The target is a stress-response A/B barrel domain-containing protein from Streptomyces: MIRHTVLFRFRPEVDWSDARARAAEAATAGHPDHIEEILGWEFGRNMTERPVAYDFALIGTFADRGAVDRYLVHPDHVRGVELWKEIATWVVADFAVA

The starting antibody Fv, with each chain numbered sequentially: VH: QVQLQESGPGLVKPSQTLSLTCTVSGYSITDVARWNWIRQHPGKGLEWIGYIFFSGYTNYNPSLKSRVTISRDTSKNQFSLKLSSVTAADTAVYYCARREGLLDYWGQGTLVTVSS VL: DVVMTQSPLSLPVTLGQPASISCRSSQSLELYDGYLDLEWFQQRPGQSPRLLIYGASYRLSGVPDRFSGSGSGTDFTLKISRVEAEDVGVYYCYQNLESPYTFGQGTKLEIK

This is the structural model for those sequences.
Amino acid sequence: MIRHTVLFRFRPEVDWSDARARAAEAATAGHPDHIEEILGWEFGRNMTERPVAYDFALIGTFADRGAVDRYLVHPDHVRGVELWKEIATWVVADFAVA
Amino acid sequence: QVQLQESGPGLVKPSQTLSLTCTVSGYSITDVARWNWIRQHPGKGLEWIGYIFFSGYTNYNPSLKSRVTISRDTSKNQFSLKLSSVTAADTAVYYCARREGLLDYWGQGTLVTVSS
Amino acid sequence: DVVMTQSPLSLPVTLGQPASISCRSSQSLELYDGYLDLEWFQQRPGQSPRLLIYGASYRLSGVPDRFSGSGSGTDFTLKISRVEAEDVGVYYCYQNLESPYTFGQGTKLEIK
Repeated sequence: MIRHTVLFRFRPEVDWSDARARAAEAATAGHPDHIEEILGWEFGRNMTERPVAYDFALIGTFADRGAVDRYLVHPDHVRGVELWKEIATWVVADFAVA
Repeated sequence: QVQLQESGPGLVKPSQTLSLTCTVSGYSITDVARWNWIRQHPGKGLEWIGYIFFSGYTNYNPSLKSRVTISRDTSKNQFSLKLSSVTAADTAVYYCARREGLLDYWGQGTLVTVSS
Repeated sequence: DVVMTQSPLSLPVTLGQPASISCRSSQSLELYDGYLDLEWFQQRPGQSPRLLIYGASYRLSGVPDRFSGSGSGTDFTLKISRVEAEDVGVYYCYQNLESPYTFGQGTKLEIK
């Protein structure tokens, strides 16, 4: 199985009071309802105030690399990316688990 | 089921303000989407003008930003383009289009000619 | 601004023959996760643009499988395996990576 890990950092002037940020969060939360490849889905807002901290974290579980690839191009995921890229940048780590 | 239709004057005099309205049916403009204006110059390609987001946030092409305003009237399910101080270079077919992840719903387009 | 350059600008094709359209961007269109933020549009005579391909290579639902997209980084290609009469029109590549979002100049496909 593969753990798909994403950390989002808001652009300047963006915080959780921004309606765009709430729409992006809602789109991410809804992906399991539309994307069958998702076997596990955990996410949340950052709760600490450290200089290195990002603003939002997502952890998805997938069967294999092919499942991750199909998820990335799924129309529902493309819609979510569209919302996030207006307000944030992000980093990704995908790693294998048993 | 989603339909977009541009409306407004087809002829505008130089230095005046170009004003167009997009009427949306089959989808609420307050639902999550970008509401775009895109234009096509005669004999040239397509140029993205800007959008208004469902929340009211706007994003404009920097080349037009000083002259452009995109607004909405949620009670009429409409969004609008105003382009001030027009010249002949602003003659184009103007499209409205919805982007909800993908830019796949477009209006029919309306020709606006800037001429004395 | 990201500049999108298409070639050829005019493409006469015999019915049933393949067609190939090239698009080059002035910078990479790759997002951090490898997604290519490149789209292809078709504009038939007298009609609005129609989305064909997103993510450089993924066909929108309802688009015939004779259309295919490929590419990486800054170089992208749209192919039509066998041109049909309904394929006449202008084809545009479009980057959605960063504002201002930009189109290529267009490639006019005609039946000769």

All structures and binding effects here come from computation rather than measurement.

Q: If the VH R99N variant were made, would it lose grip on the target?

A: Yes, its predicted grip loosens. VH Arg99, in CDR-H3, forms a salt bridge with Glu82 on a target helix. Asparagine is shorter and uncharged, so that pairing is presumably lost, though the complex cannot be modelled reliably. The starting design remains the reference.

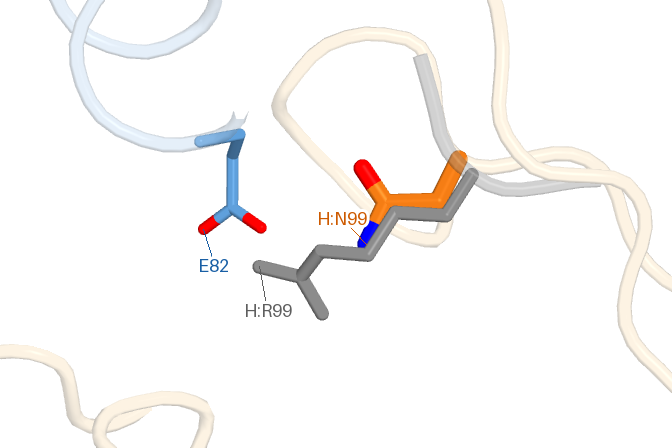
VH R99N beside target Glu82, with the old side chain gray, the new one orange and target residues blue. The close-ups each come from a single predicted structure, whose polar contacts are dashed; a bond that most other predictions lack is treated as absent in the text.

Q: With VH R99K and VL Y32N, Y35K and L97E, is binding tightened or loosened?

A: Loosened, by the look of the prediction. The candidate replaces VH Arg99, the CDR-L1 tyrosines that rest on target Thr89, Trp90, Val73 and Val78, and a CDR-L3 leucine grazing target Lys85. Losing aromatic surface may hurt, but no dependable structure emerges and no edit can be singled out.

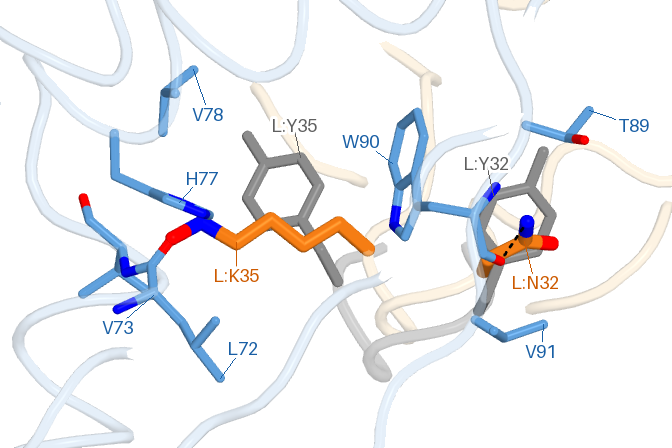
VL Y35K and Y32N near target Val73, Val78, Thr89 and Trp90.

Q: Is VL Y54W an improvement over the reference?

A: No, it is a predicted step backward. Framework Tyr54 hydrogen-bonds to the backbone of target Val73. Bulkier tryptophan lacks the hydroxyl and may not fit, although its placement is uncertain.

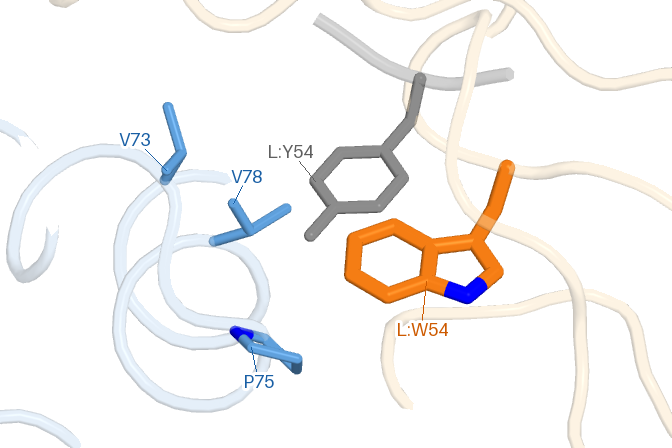
VL Y54W near target Val73, Pro75 and Val78.

Q: Rate VL D33E: helps, hurts, or neutral?

A: It helps in the model and becomes the reference. Asp33, in CDR-L1, only brushes target Leu72, His77 and Trp90, and Glu33 brushes just Leu72. The benefit seems to come from its neighbours. VL Leu31 settles against target Val81 and Lys85, while VL Tyr32 leaves Trp90 and hydrogen-bonds to the Leu72 backbone.

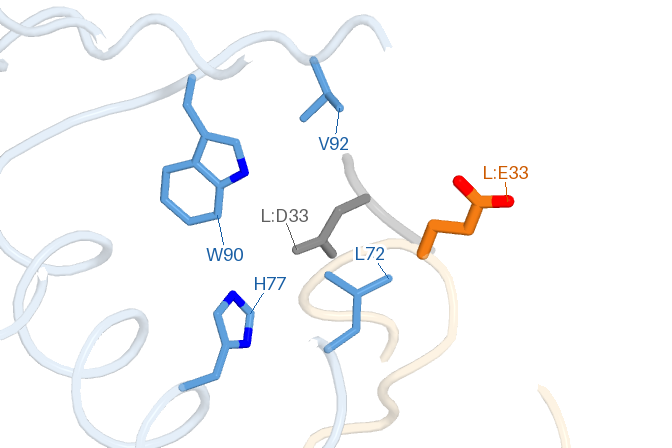
VL D33E near target Leu72, His77 and Trp90.

Q: Label VH R34F as gain, loss, or neutral for binding.

A: A predicted gain, and it is kept. Arg34, in CDR-H1, forms salt bridges with target Glu82 and Glu86 but sits near the like charge of Lys85. Phenylalanine lies against target Leu83 and Glu86, and VH Val32 gains contact with target Ala23. Nonpolar packing and relief from repulsion apparently outweigh the lost bridges.

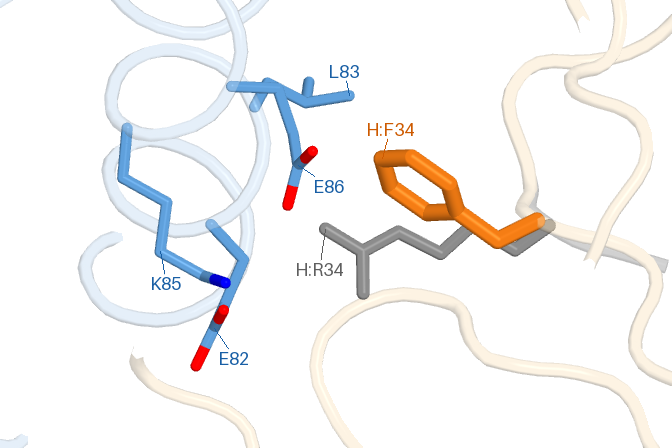
VH R34F beside target Glu82, Leu83, Lys85 and Glu86.

Q: How do VH Y57R and E100D affect recognition of the target?

A: Predicted recognition improves, and both carry forward. In CDR-H3, Asp100 adds a salt bridge to the existing contact with target Arg79. In CDR-H2, Arg57 lies against target Arg20 as tyrosine did, despite their like charges. The bridge may offset lost contacts with target Leu83 and Glu86, but neither edit is tested alone.

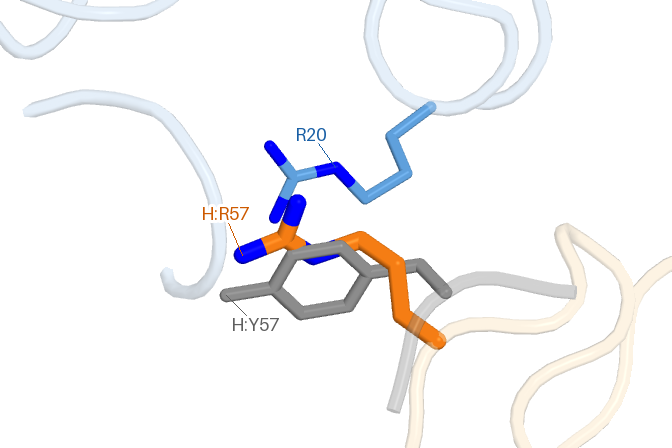
VH Y57R beside target Arg20.

Q: Would a candidate with VH F34K, F54Y and S55V lose grip?

A: Yes, its grip is expected to loosen. Lys34 forms salt bridges with target Glu82 and Glu86, but VH Arg99 loses its own to Glu82. In CDR-H2, Val55 reaches target Ala19, while Tyr54 keeps only Ala23 of phenylalanine's Ala19, Arg20 and Ala23 patch. Competition for Glu82 or poorer packing could be responsible.

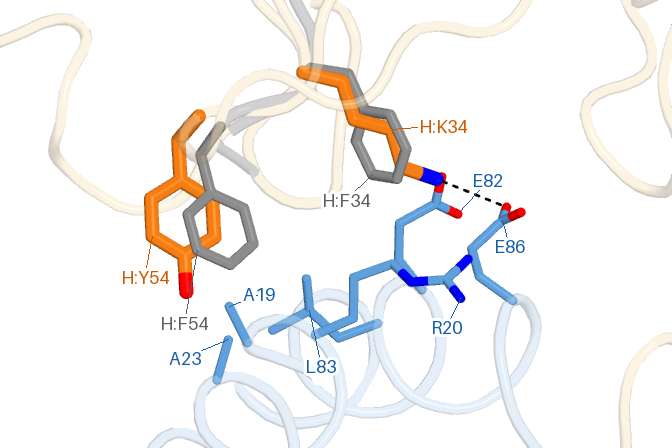
VH F34K and F54Y near target Ala19, Arg20, Ala23, Glu82 and Glu86.

Q: With VL Y32M, is binding tightened or loosened?

A: Loosened, according to the model. Methionine covers target Leu72, His77 and Val81 as tyrosine does, but cannot reproduce the hydrogen bonds to His77 and the Leu72 backbone. In this arrangement, the hydroxyl seems to matter.

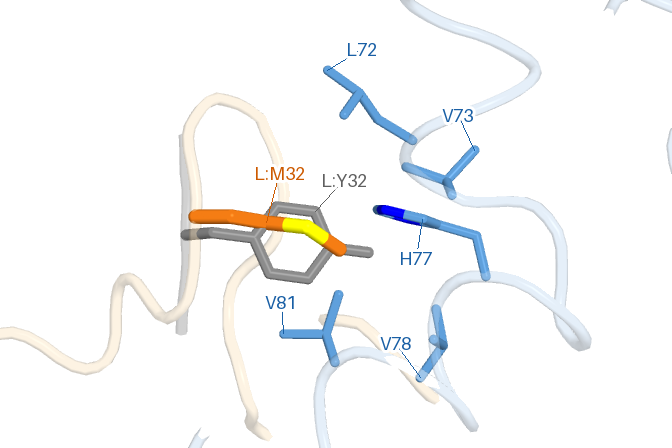
VL Y32M beside target Leu72, His77 and Val81.

Q: Does VH R99W improve on the reference?

A: No, it is a large predicted step backward. Tryptophan still touches target Glu82 but cannot form the salt bridge. Together with R99N, this suggests that the acid needs a charged partner, and that bulk is no substitute.

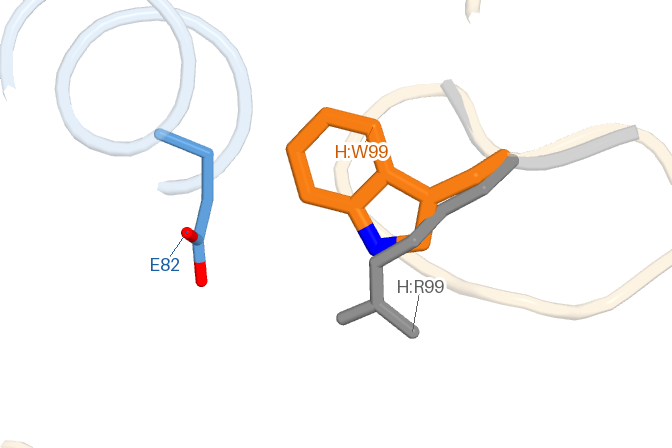
VH R99W beside target Glu82.

Q: Rate VL Y32F with Y35F: helps, hurts, or neutral?

A: The pair hurts predicted binding. Phe32 keeps its packing but loses the hydrogen bonds to target Leu72 and His77, echoing Y32M. Phe35 touches target Val73 as well as Val78, while VH Phe34 and Tyr51 lose hold of target Glu86. The cost cannot be divided between the edits.

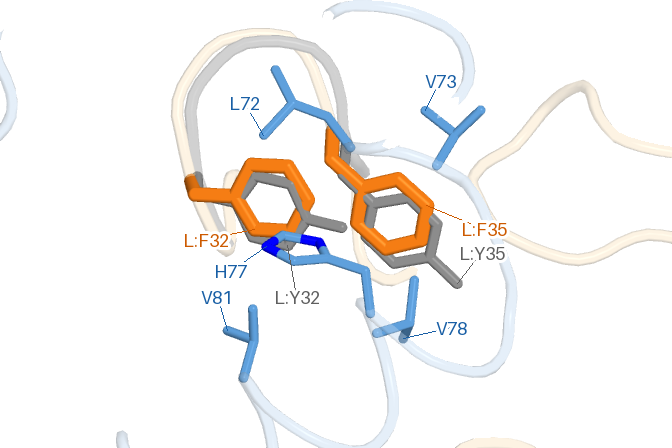
VL Y32F and Y35F near target Leu72, Val73, His77 and Val78.

Q: Is VL Y35I a gain, a loss, or neutral?

A: A computed loss. Tyr35 rests on target Val78, whereas isoleucine merely skims Leu72 and Val73. The shorter, branched side chain probably lacks the ring's reach.

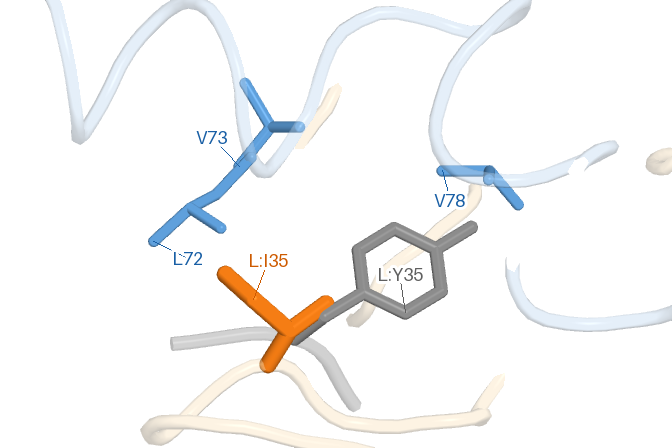
VL Y35I near target Leu72, Val73 and Val78.

Q: What does VH L102F do to recognition?

A: Recognition improves in the model, and the edit joins the reference. Leu102, in CDR-H3, has no lasting contact with the target. Phenylalanine reaches target Pro75 and Val78, plausibly covering nonpolar helix surface that leucine misses.

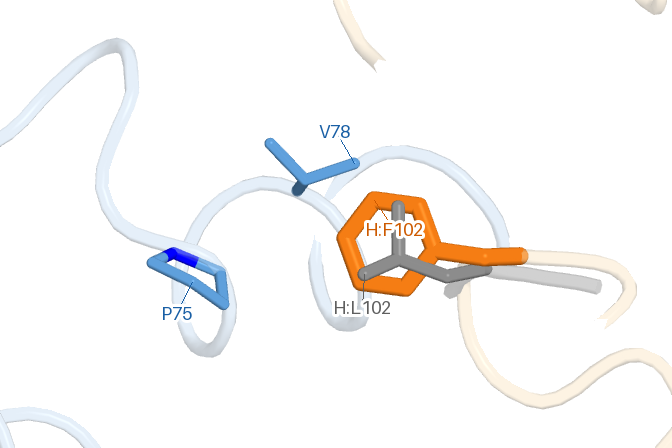
VH L102F beside target Pro75 and Val78.

Q: Would the VL Y32P variant lose grip?

A: Yes, its modelled grip loosens. Proline gives up tyrosine's hydrogen bonds and packing around target Leu72, His77 and Val81. CDR-L1 instead engages Trp90 on a target strand, with VL Leu31 and Pro32 against it and Glu33 hydrogen-bonded to it. This apparently fails to repay the losses, which include VH Gly101's backbone bond to target Glu82.

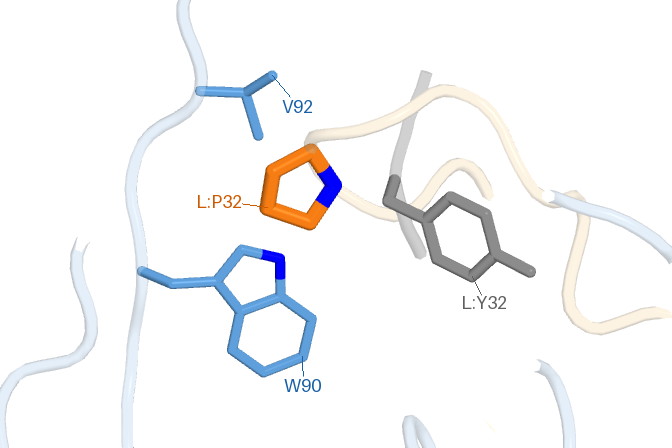
VL Y32P near target Trp90 and Val92, with the old binder laid onto the new pose.

Q: With VH S55D and VL Y32P and L97Y, is binding tightened or loosened?

A: Tightened, by the look of the model, and this candidate becomes the reference. VL Pro32 and Glu33 again engage target Trp90. VL Tyr97 only grazes target Lys85, losing leucine's backbone hydrogen bond. VH Asp55 sits near the like charge of Asp18 in a target loop, yet VH Arg57 gains a salt bridge to Asp18. Since Y32P alone hurts, one or both companions presumably tip the balance, perhaps through that bridge.

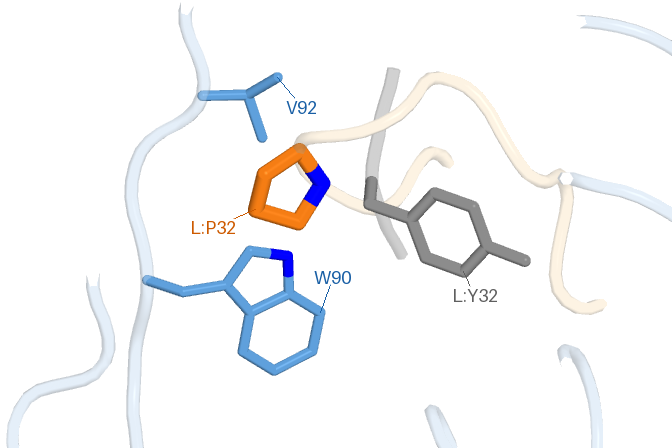
VL Y32P beside target Trp90 and Val92, with the old binder overlaid on the new pose.

Q: Do VH F54Y and R57K with VL Y35K improve on the reference?

A: No, they are a large step backward in the prediction. VH Lys57 loses the bridge to target Asp18 while staying near positive Arg20. VH Tyr54 slips off the target's Ala19, Arg20 and Ala23 patch, and VL Lys35 hardly reaches target Val78. Each could contribute.

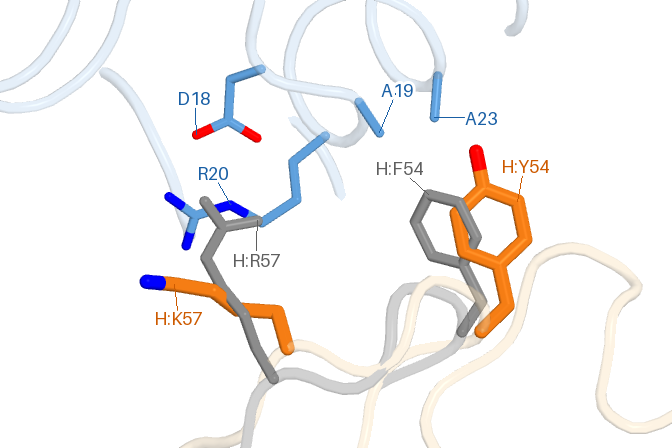
VH R57K and F54Y near target Asp18, Ala19, Arg20 and Ala23.

Q: Rate VH F54Y alone: helps, hurts, or neutral?

A: It hurts computed binding. Tyrosine hydrogen-bonds to the target Ala19 backbone and still touches Ala23, but no longer lies against Ala19 and Arg20. The hydroxyl seems to displace the ring, consistent with both earlier candidates carrying this edit.

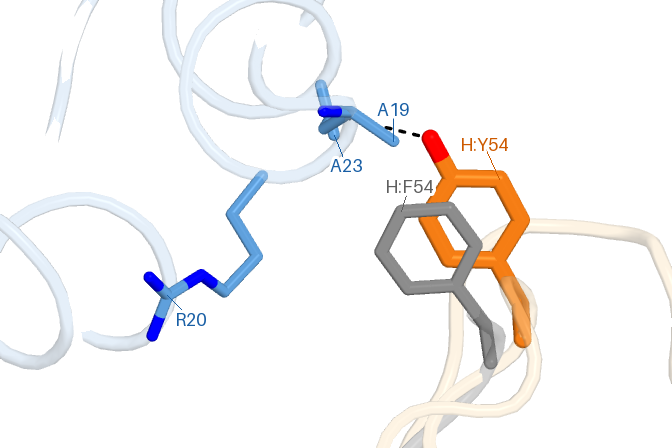
VH F54Y beside target Ala19, Arg20 and Ala23.

Q: Label VH A33V and D100E with VL D37E and Y58V as gain, loss, or neutral.

A: A predicted gain, and the edits are kept. VH Val33, like alanine, stays clear of the target. VH Glu100 and VL Glu37 preserve salt bridges to target Arg79 and Lys85 respectively, and VL Val58, in CDR-L2, still touches target Val73. New packing elsewhere, including VL Leu31 on target Trp90 and VL Tyr35 on Val73, may help, but the contacts single out no edit.

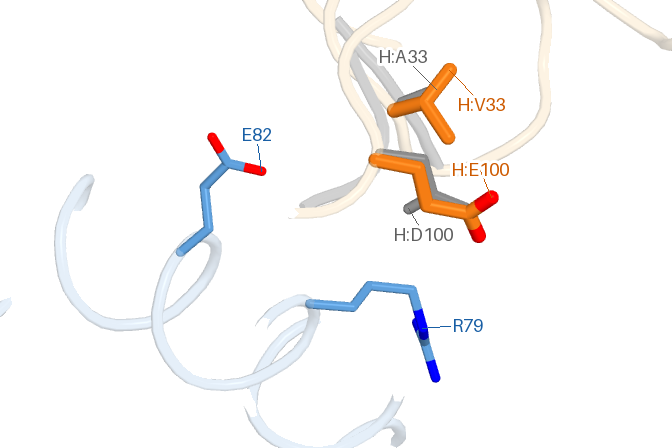
VH D100E and A33V, with target Arg79 and Glu82.

That candidate is the best overall, and is predicted to bind far better than the starting design: VH: QVQLQESGPGLVKPSQTLSLTCTVSGYSITDVVFWNWIRQHPGKGLEWIGYIFFDGRTNYNPSLKSRVTISRDTSKNQFSLKLSSVTAADTAVYYCARREGFLDYWGQGTLVTVSS VL: DVVMTQSPLSLPVTLGQPASISCRSSQSLELPEGYLELEWFQQRPGQSPRLLIYGASVRLSGVPDRFSGSGSGTDFTLKISRVEAEDVGVYYCYQNYESPYTFGQGTKLEIK

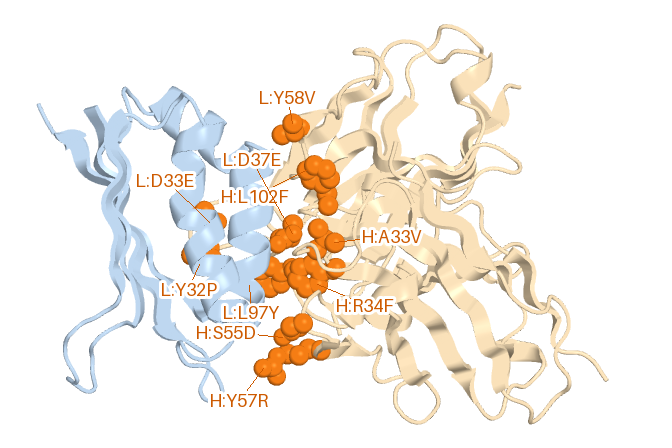
The final complex, with the target pale blue, the binder pale orange and side chains that differ from the start as orange spheres.

The predictions favor matching the charges along the target helix from Arg79 to Glu86. That means VH Arg99 for Glu82, an acid at VH 100 for Arg79, an acid at VL 37 for Lys85, and VH Tyr51 hydrogen-bonding to Glu86. At VH 34, phenylalanine does better than arginine, despite the nearby acids.

They also favor rings on the target's nonpolar patches: VH Phe54 over Ala19, Arg20 and Ala23, VH Phe102 on Pro75, and VL Tyr35 on Val73 and Val78. VL Tyr54 supplies a hydrogen bond to the Val73 backbone. VL 32 depends on context: tyrosine suits target Leu72 and His77, while proline against Trp90 comes out ahead only with companion edits, in a design where VH Arg57 reaches target Asp18.

The predictions argue against an uncharged side chain at VH 99, tyrosine at VH 54, tryptophan at VL 54, and giving up the ring at VL 35.